Designing a minibinder against a PUL domain-containing protein

The target is a PUL domain-containing protein from Opisthokonta.

Target sequence: MRDGNLRAAIILLVSSSFLDESHNNVRVAASSLLFNLSLANRKARKDSKPSLSGDDELELAASVVEAISLEEKSAEALHGMLLALGHLVYGTALDGELPDLLQAVGAEDSILAKKSKFPGEKLVTEVGAELLGKGLRKP

Starting binder sequence: MIYALIKIIKFKGLPVDDKLLERLKNAYEALVEYAKKLSDEERRKKIFDTTVDYIFALRDAIKAGDVKEIKKVIDEFIKFVEEALNN

Backbone model:
């Protein structure tokens, strides 16, 4: 099962969109899976072990940014999604496709919007600030 | 998920008509809102499972760079949505 964890994350994200917004626990579960997958991929790259393909990384990154942009209620879910994004971009080369994709999908604007919406939530504002300052390799 | 795939199509420069992508987005949004309001749990699950199948088919077509298949999957999904909403 070549990308079974990515497929499971996709199913969970689609499931969460078919539920009304009161179902925070489903979105928190989705954020945890995205976080775990992103962290596992980062570790695999660091250890020169099999990791997600370039196309799968782009898909995961775009999906994480979409999830961030859509999350309006749960700081816990948003925290997991922001951590997932951080692990995806850690150590990424400046001339790779991933930074260009993140710029194209509006990752910075999404993070800024959520920092503004959740200003008292340390889990959101601190991770968001770290991503904006270092993690996304702002041009 | 649909929004992410649309953005990847555009990012890769695949020649899929913007009007078709807008129809895809609108169809997905309409289907999701319809499904949220369904009281019939079994029908909602069938719609969900079918939507997941189309999303994976679209993923595969995008990875292959197969523009003809991308358009075909999008057209079939839009028709599925139209039939679901009109029944």
């Amino acid at each position: 099962m070549r990308d079974g964890n990515l497929r499971a994350a996709i199913i969970l994200l689609v499931s969460s969109s078919f539920l009304d917004e009161s179902h925070n626990n489903v979105r928190v579960a989705a954020s945890s899976l995205l976080f775990n997958l992103s962290l596992a991929n980062r570790k695999a790259r660091k250890d020169s072990k099999p990791s997600l393909s370039g196309d799968d990384e782009l898909e995961l990154a775009a999906s994480v940014v979409e999830a961030i942009s859509l999350e309006e209620k749960s700081a816990e879910a948003l925290h997991g999604m922001l951590l997932a994004l951080g692990h995806l971009v850690y150590g990424t080369a400046l001339d790779g496709e991933l930074p260009d994709l993140l710029q194209a999908v509006g990752a910075e604007d999404s993070i800024l919007a959520k920092k503004s919406k959740f200003p008292g939530e340390k889990l959101v504002t601190e991770v968001g600030a770290e991503l904006l300052g270092k993690g996304l390799r702002k041009p | 998920m649909i929004y992410a795939l649309i953005k990847i199509i555009k990012f890769k420069g695949l020649p899929v008509d913007d009007k078709l992508l807008e129809r895809l987005k609108n169809a997905y949004e309409a289907l999701v809102e319809y499904a949220k309001k369904l009281s019939d749990e079994e029908r909602r699950k069938k719609i969900f499972d079918t939507t997941v199948d189309y999303i994976f088919a679209l993923r595969d077509a995008i990875k292959a760079g197969d523009v003809k298949e991308i358009k075909k999957v999008i057209d079939e999904f839009i028709k599925f949505v139209e039939e679901a909403l009109n029944n």

All structures and binding outcomes here are computed predictions, and none has been tested by experiment.

Trial 1. Introduced into the binder's first helix, serine in place of Ala4 and tyrosine in place of Leu5 are a predicted improvement for binding. Ser4 keeps alanine's contacts with target Ala62 and Glu66 and adds hydrogen bonds to both. Leu5 only grazes target Glu59, whereas Tyr5 rests against it and forms a hydrogen bond. Hydroxyl groups appear to suit this acidic stretch, though the pair shares the credit. This becomes the working design.

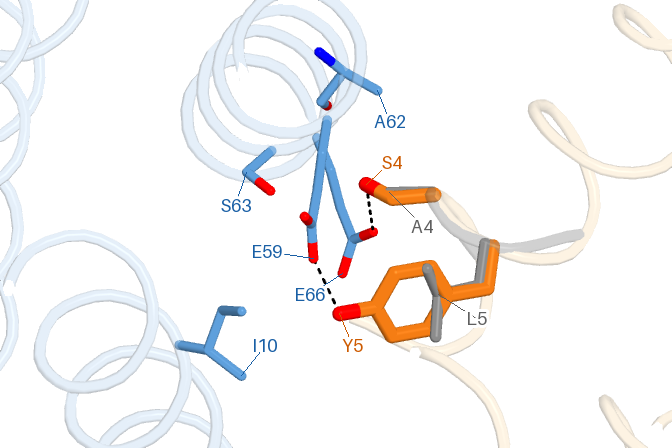
Serine in place of Ala4 and tyrosine in place of Leu5 near target Glu59, Ala62 and Glu66, with old side chains gray, new ones orange and target residues blue. Only one of the repeated predictions is pictured each time, with dashes for its possible hydrogen bonds; the text goes by what most predictions agree on, which may be fewer bonds.

Trial 2. The variant with lysine in place of Ile2 and histidine in place of Ile8 is modelled as a severely compromised binder. It has no reliable bound structure, so its contacts are unknown. Ile2 hardly reaches target Glu66, but Ile8 lies against target Glu59 and Ala62, where a more polar ring may fit poorly. Neither swap is kept.

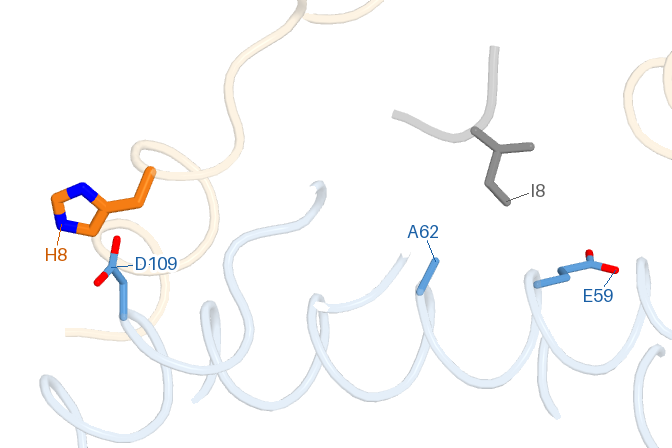
Histidine in place of Ile8, overlaid on the earlier pose near target Glu59 and Ala62.

Trial 3. Proline in place of Met1, with leucine in place of Lys36, is a predicted gain for binding. At the binder's tip, Pro1 retains methionine's contacts with target Ile10, Leu13 and Val14 while giving up Ser63 and a backbone hydrogen bond to Glu66. In the second helix, Leu36 settles against target Phe18 and Leu19, which lysine only brushes. Compact nonpolar side chains plausibly suit both greasy patches. Both swaps enter the working design.

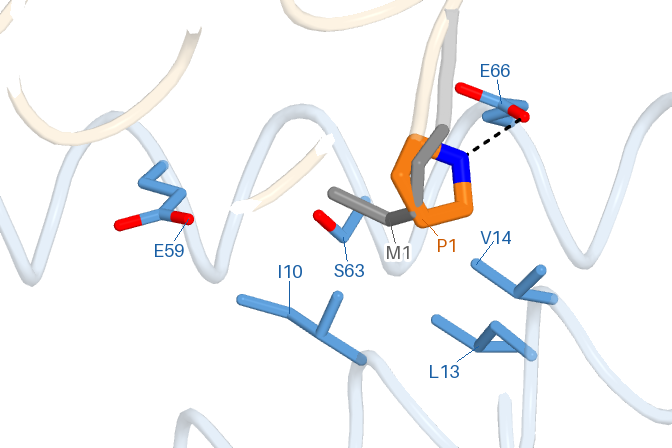
Proline in place of Met1, beside target Ile10, Leu13 and Val14.

Trial 4. Introduced together, isoleucine in place of Val32 and methionine in place of Phe56 are predicted to be neutral for binding. Ile32 adds target Ser17 to valine's contact with Phe18. In the third helix, Met56 meets the same target residues as phenylalanine: Arg7, Ile10 and Ile11. An aromatic ring therefore seems optional there. The working design stays as it is.

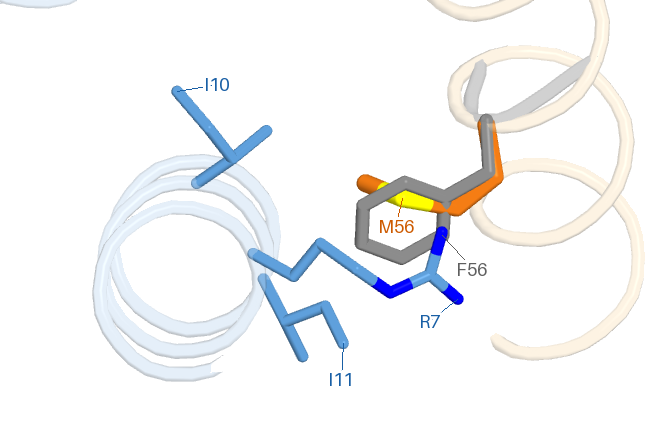
Methionine in place of Phe56, beside target Arg7, Ile10 and Ile11.

Trial 5. The variant with phenylalanine in place of Lys7, arginine in place of Phe48 and leucine in place of Phe56 is expected to be a much poorer binder. No dependable complex emerges. In the working design, Lys7 touches target Val105, Phe48 covers target Val14, Ser15 and Phe18, and Phe56 lies on target Arg7, Ile10 and Ile11. With three contact sites altered at once, the cause cannot be assigned, and the variant is dropped.

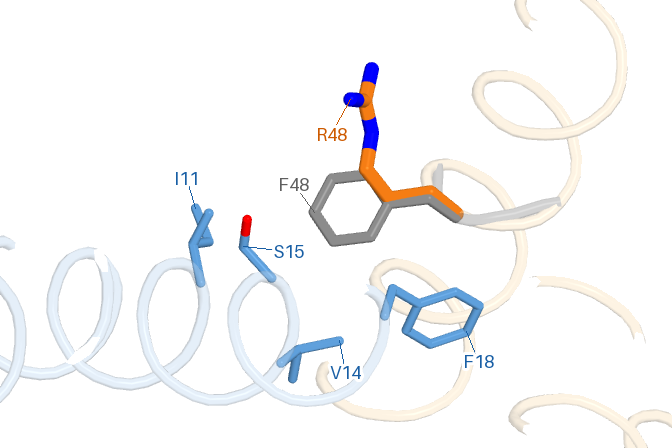
Arginine in place of Phe48, overlaid on the earlier pose near target Val14, Ser15 and Phe18.

Trial 6. Alanine in place of Ser4, with leucine in place of Tyr5, is a predicted loss for binding. Restoring these starting residues preserves packing on target Ala62 and Glu59 but removes hydrogen bonds to Glu59, Glu66 and the backbone of Ala62 and Ser63. This supports the reading that the hydroxyl pair helps through polar contacts. Ser4 and Tyr5 stay.

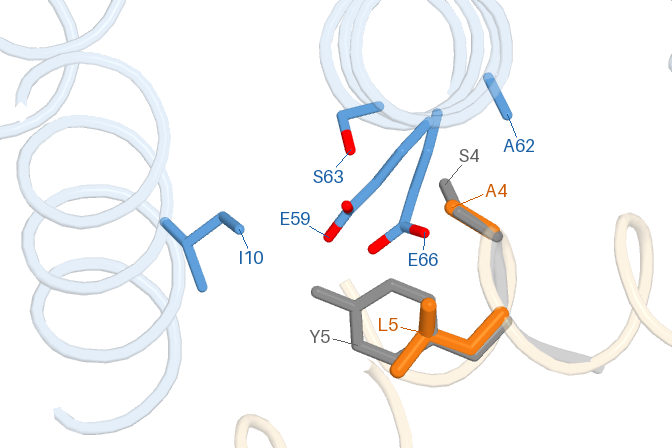
Alanine in place of Ser4 and leucine in place of Tyr5, near target Glu59, Ala62, Ser63 and Glu66.

Trial 7. Introduced into this binder, histidine in place of Tyr3, arginine in place of Tyr5 and tyrosine in place of Arg59 are a large predicted setback. The binder's placement becomes uncertain. Tyr3 normally leans on target Glu66 and Tyr5 bonds to target Glu59, while binder Arg59 forms salt bridges with target Asp3, Asp56 and Glu59. Losing the positive charge in that acidic cluster is a plausible cause, though untested alone. All three are discarded.

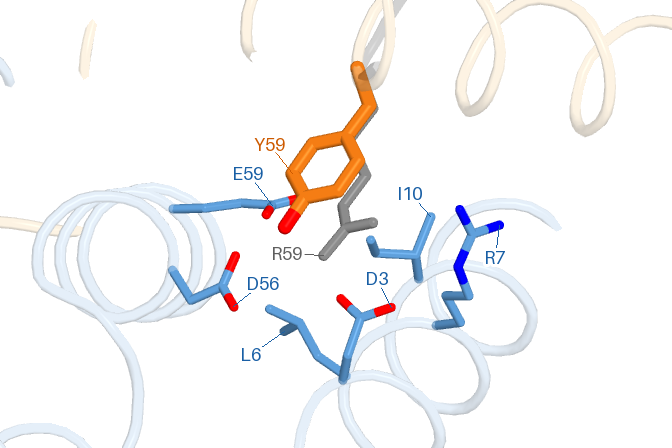
Tyrosine in place of Arg59, overlaid on the earlier pose near target Asp3, Asp56 and Glu59.

Trial 8. The variant with lysine in place of Tyr3 and valine in place of Phe48 is modelled as a far weaker binder. It yields no trustworthy pose. Lysine removes the ring that rests on target Glu66, and valine may be too short to span target Val14, Ser15 and Phe18 as Phe48 does. The working design is unchanged.

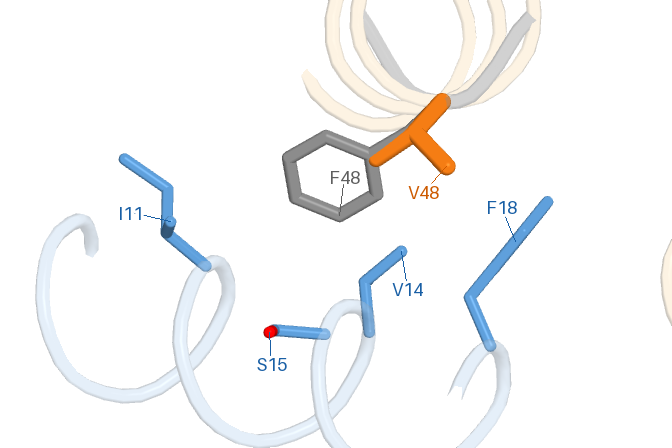
Valine in place of Phe48, overlaid on the earlier pose near target Val14, Ser15 and Phe18.

Trial 9. Glutamine in place of both Phe11 and Phe56 is a large predicted loss for binding. No convincing docking remains. Phe11 lies against target Glu97, Asp100 and Leu101, and Phe56 against target Arg7, Ile10 and Ile11. Polar amides probably cover the leucine and isoleucines poorly, although either site could be responsible. Both swaps are dropped.

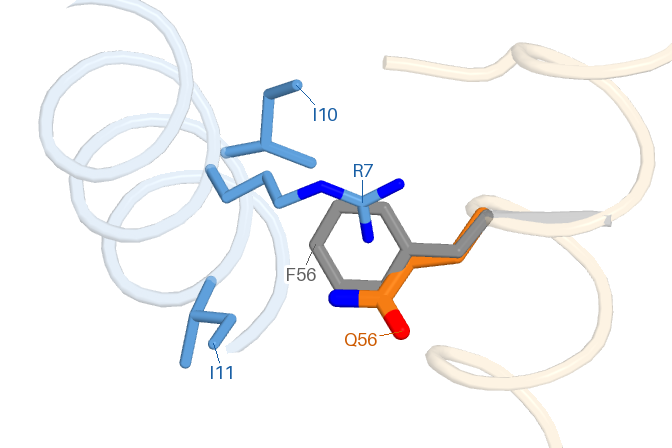
Glutamine in place of Phe56, overlaid on the earlier pose near target Arg7, Ile10 and Ile11.

Trial 10. Introduced together, isoleucine in place of Ser4 and lysine in place of Tyr5 are a major setback for predicted binding. The model finds no reliable arrangement. Isoleucine is bulkier than serine and lacks a hydroxyl for target Ala62, Ser63 and Glu66. Lysine could in principle pair with target Glu59, tyrosine's partner, but that does not rescue this combination. Neither is kept.

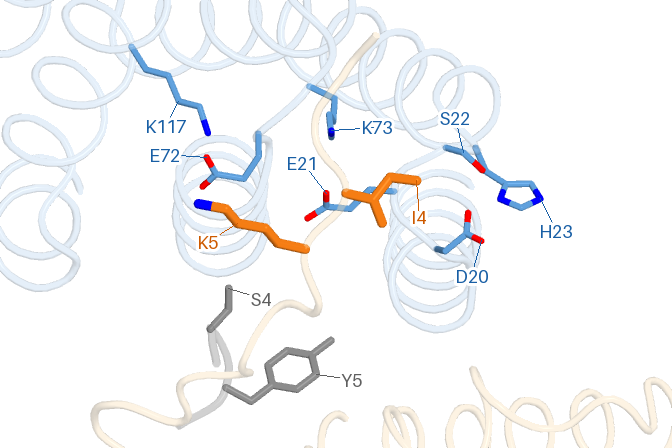
Isoleucine in place of Ser4 and lysine in place of Tyr5, overlaid on the earlier pose, with target Asp20, Glu21, Glu72 and Lys73 among the residues drawn.

Trial 11. The variant with leucine in place of Lys7, arginine in place of Phe48 and valine in place of Ala84 is predicted to be an improved binder. Leu7 adds target Leu101 to lysine's contact with Val105, a natural match for a nonpolar patch. Arg48 keeps target Ser15 and Phe18 but lets go of Val14, which binder Val52 now touches. Position 84, in the fourth helix, has no lasting target contact either way. Arg48 is evidently tolerated here, so it is unlikely to explain trial 5 alone. All three join the working design.

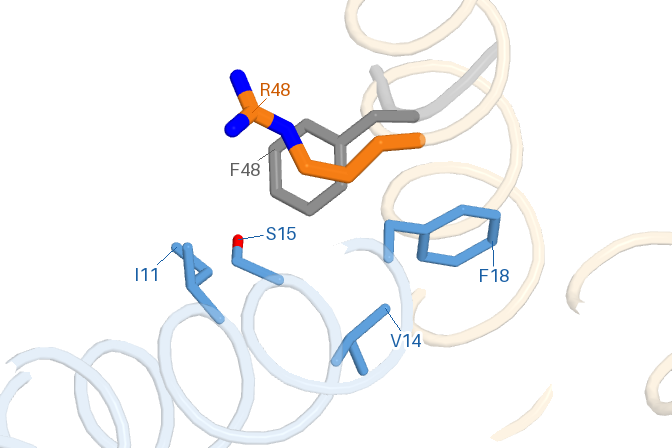
Arginine in place of Phe48, near target Val14, Ser15 and Phe18.

Trial 12. Isoleucine in place of Ser4, with asparagine in place of Arg48, is a large loss for computed binding. Ile4 presses against target Ala62, Ser63 and Glu66 without serine's hydrogen bonds. Binder Tyr3 also loses Glu66, and Pro1 loses target Ile10. Asn48 keeps arginine's contacts and adds a hydrogen bond to target Ser15. Suspicion therefore falls on Ile4, as in trial 10, though it is never tested alone. The variant is set aside.

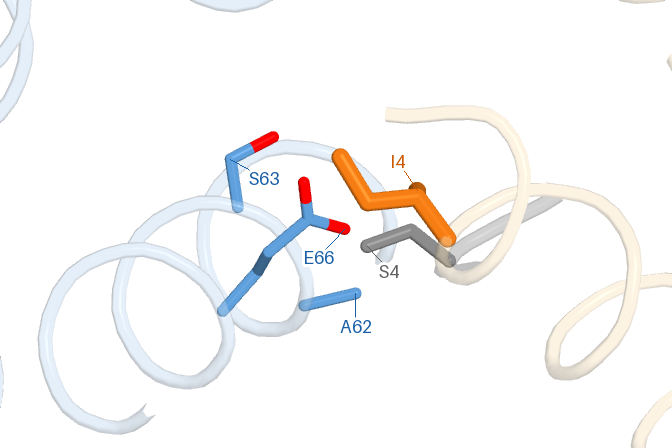
Isoleucine in place of Ser4, beside target Ala62, Ser63 and Glu66.

Trial 13. Introduced into the first helix, arginine in place of Tyr5 and tryptophan in place of Phe11 are a severe predicted setback for binding. No credible complex is obtained. The larger tryptophan may crowd phenylalanine's site beside target Glu97, Asp100 and Leu101. Meanwhile, a positive residue replacing Tyr5 again accompanies a loss, despite facing target Glu59. Tyr5 and Phe11 remain.

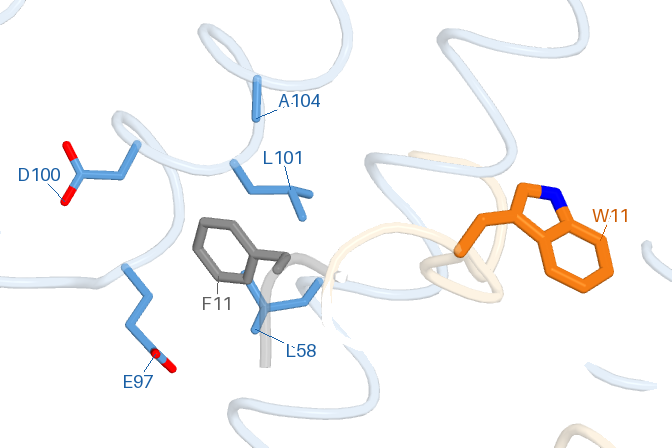
Tryptophan in place of Phe11, overlaid on the earlier pose near target Glu97, Asp100 and Leu101.

Trial 14. The variant with aspartate in place of Leu36 and alanine in place of Ile47 is expected to bind far less well. Its bound position is unresolved. Aspartate puts a charge where leucine covers target Phe18 and Leu19, a likely mismatch. Ile47 only skims Phe18, but shortening it could also loosen the binder's own packing. Neither swap is carried forward.

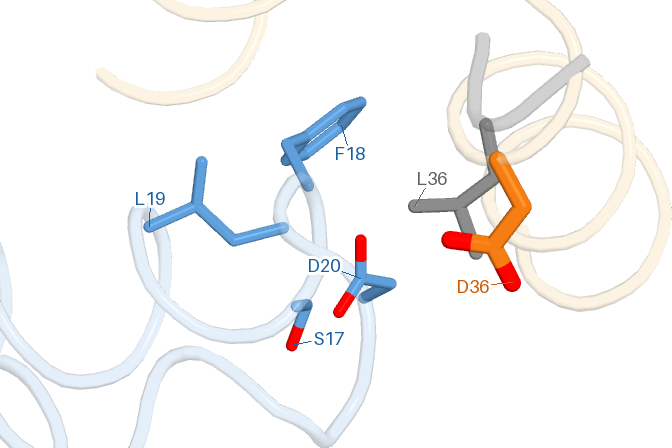
Aspartate in place of Leu36, overlaid on the earlier pose near target Phe18, Leu19 and Asp20.

Trial 15. Isoleucine in place of Leu7, with valine in place of Arg44, is a steep loss for predicted binding. No secure pose is found. Leu7 sits on target Leu101 and Val105, and Arg44 scarcely meets target Phe18, so the contacts do not explain so large a drop. Both newcomers branch close to the backbone, which might strain their helices. The working design stands.

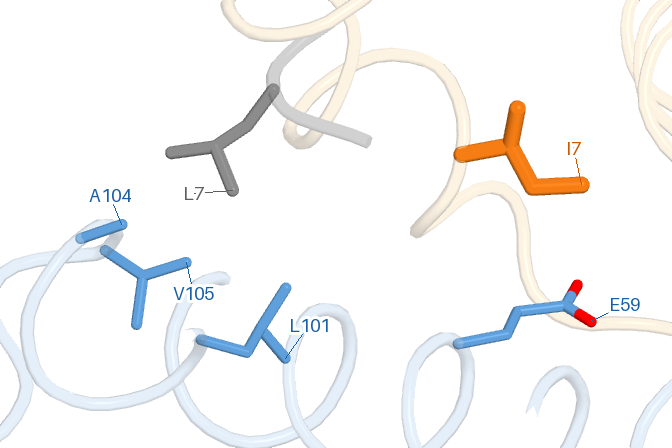
Isoleucine in place of Leu7, overlaid on the earlier pose near target Leu101 and Val105.

Trial 16. Introduced together, isoleucine in place of Leu31 and leucine in place of Phe56 are a predicted improvement for binding. Position 31 stays at the fringe of target Phe18. Leu56 keeps target Arg7 and Ile11 but releases Ile10, while binder Val52 gains Ile11, Arg59 gains Arg7 and Val32 gains Ser17. The smaller side chain may let its neighbours settle closer. Both swaps are kept. With Arg48 and Leu56 now accepted, Phe7 is the main suspect in trial 5, although the surrounding sequence differs.

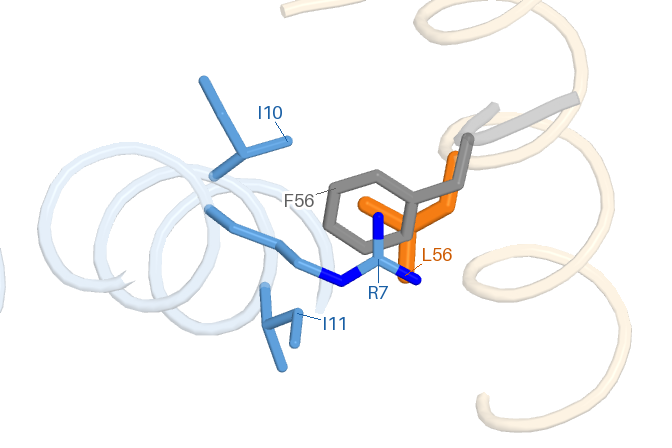
Leucine in place of Phe56, near target Arg7, Ile10 and Ile11.

Trial 17. The variant with leucine in place of Pro1, leucine in place of Val32 and lysine in place of Leu56 is modelled as a badly compromised binder. Leu1 trades target Ile10 for Ser63, and Leu32 keeps valine's partners. Lys56 still touches target Arg7 and Ile11, but brings a positive charge beside another, which is probably unfavorable. Binder Tyr3 and Tyr28 also lose hydrogen bonds to target Glu66 and Ser17, respectively. The swaps are dropped.

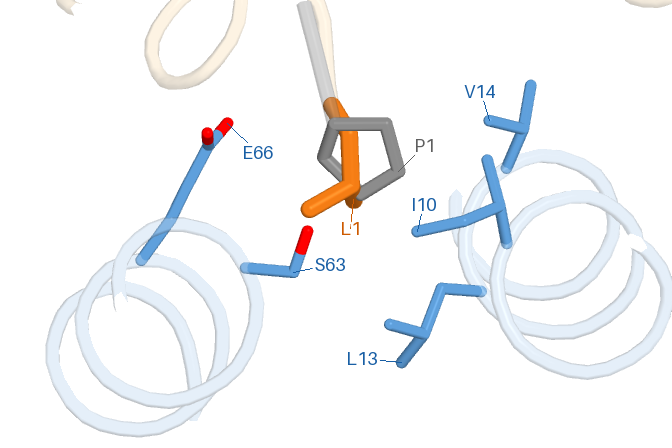
Leucine in place of Pro1, near target Ile10, Leu13, Val14 and Ser63.

The best design is the one from trial 16, predicted with a confident interface to bind far better than the start. It carries Pro1, Ser4, Tyr5, Leu7, Ile31, Leu36, Arg48, Leu56 and Val84.

Final binder sequence: PIYSYILIIKFKGLPVDDKLLERLKNAYEAIVEYALKLSDEERRKKIRDTTVDYILALRDAIKAGDVKEIKKVIDEFIKFVEEVLNN

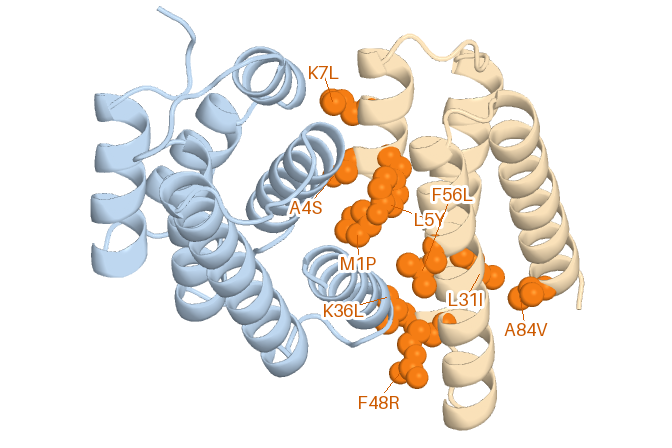
The whole final complex, with the target pale blue, the binder pale orange and side chains that differ from the start as orange spheres.

The predictions favor nonpolar cover for the target's stretch from Ile10 to Leu19. Binder Pro1, Val52, Ile55 and Leu56 meet its isoleucines, Leu13 and Val14, while Val32, Ala35, Leu36 and Thr51 surround target Phe18. Position 48 accepts a long side chain, either phenylalanine or arginine. On a second patch, binder Leu7 and Phe11 cover target Val105 and Leu101.

Along the target's acidic helix, the predictions favor hydroxyls: a small serine at binder position 4 for target Ala62, Ser63 and Glu66, and tyrosine at 5 for target Glu59, flanked by Tyr3 and Ile8. Binder Lys12, Arg59 and Lys63 supply salt bridges to target Asp55, Asp3, Glu59 and Asp56, and binder Asp60 pairs with target Arg7.

The predictions disfavor variants with bulk at binder position 4, positive charge at 5, replacements for Tyr3, Phe11 or Arg59, aspartate at 36, or glutamine or lysine at 56. Every swap is tested alongside others, so these preferences are inferred from combinations.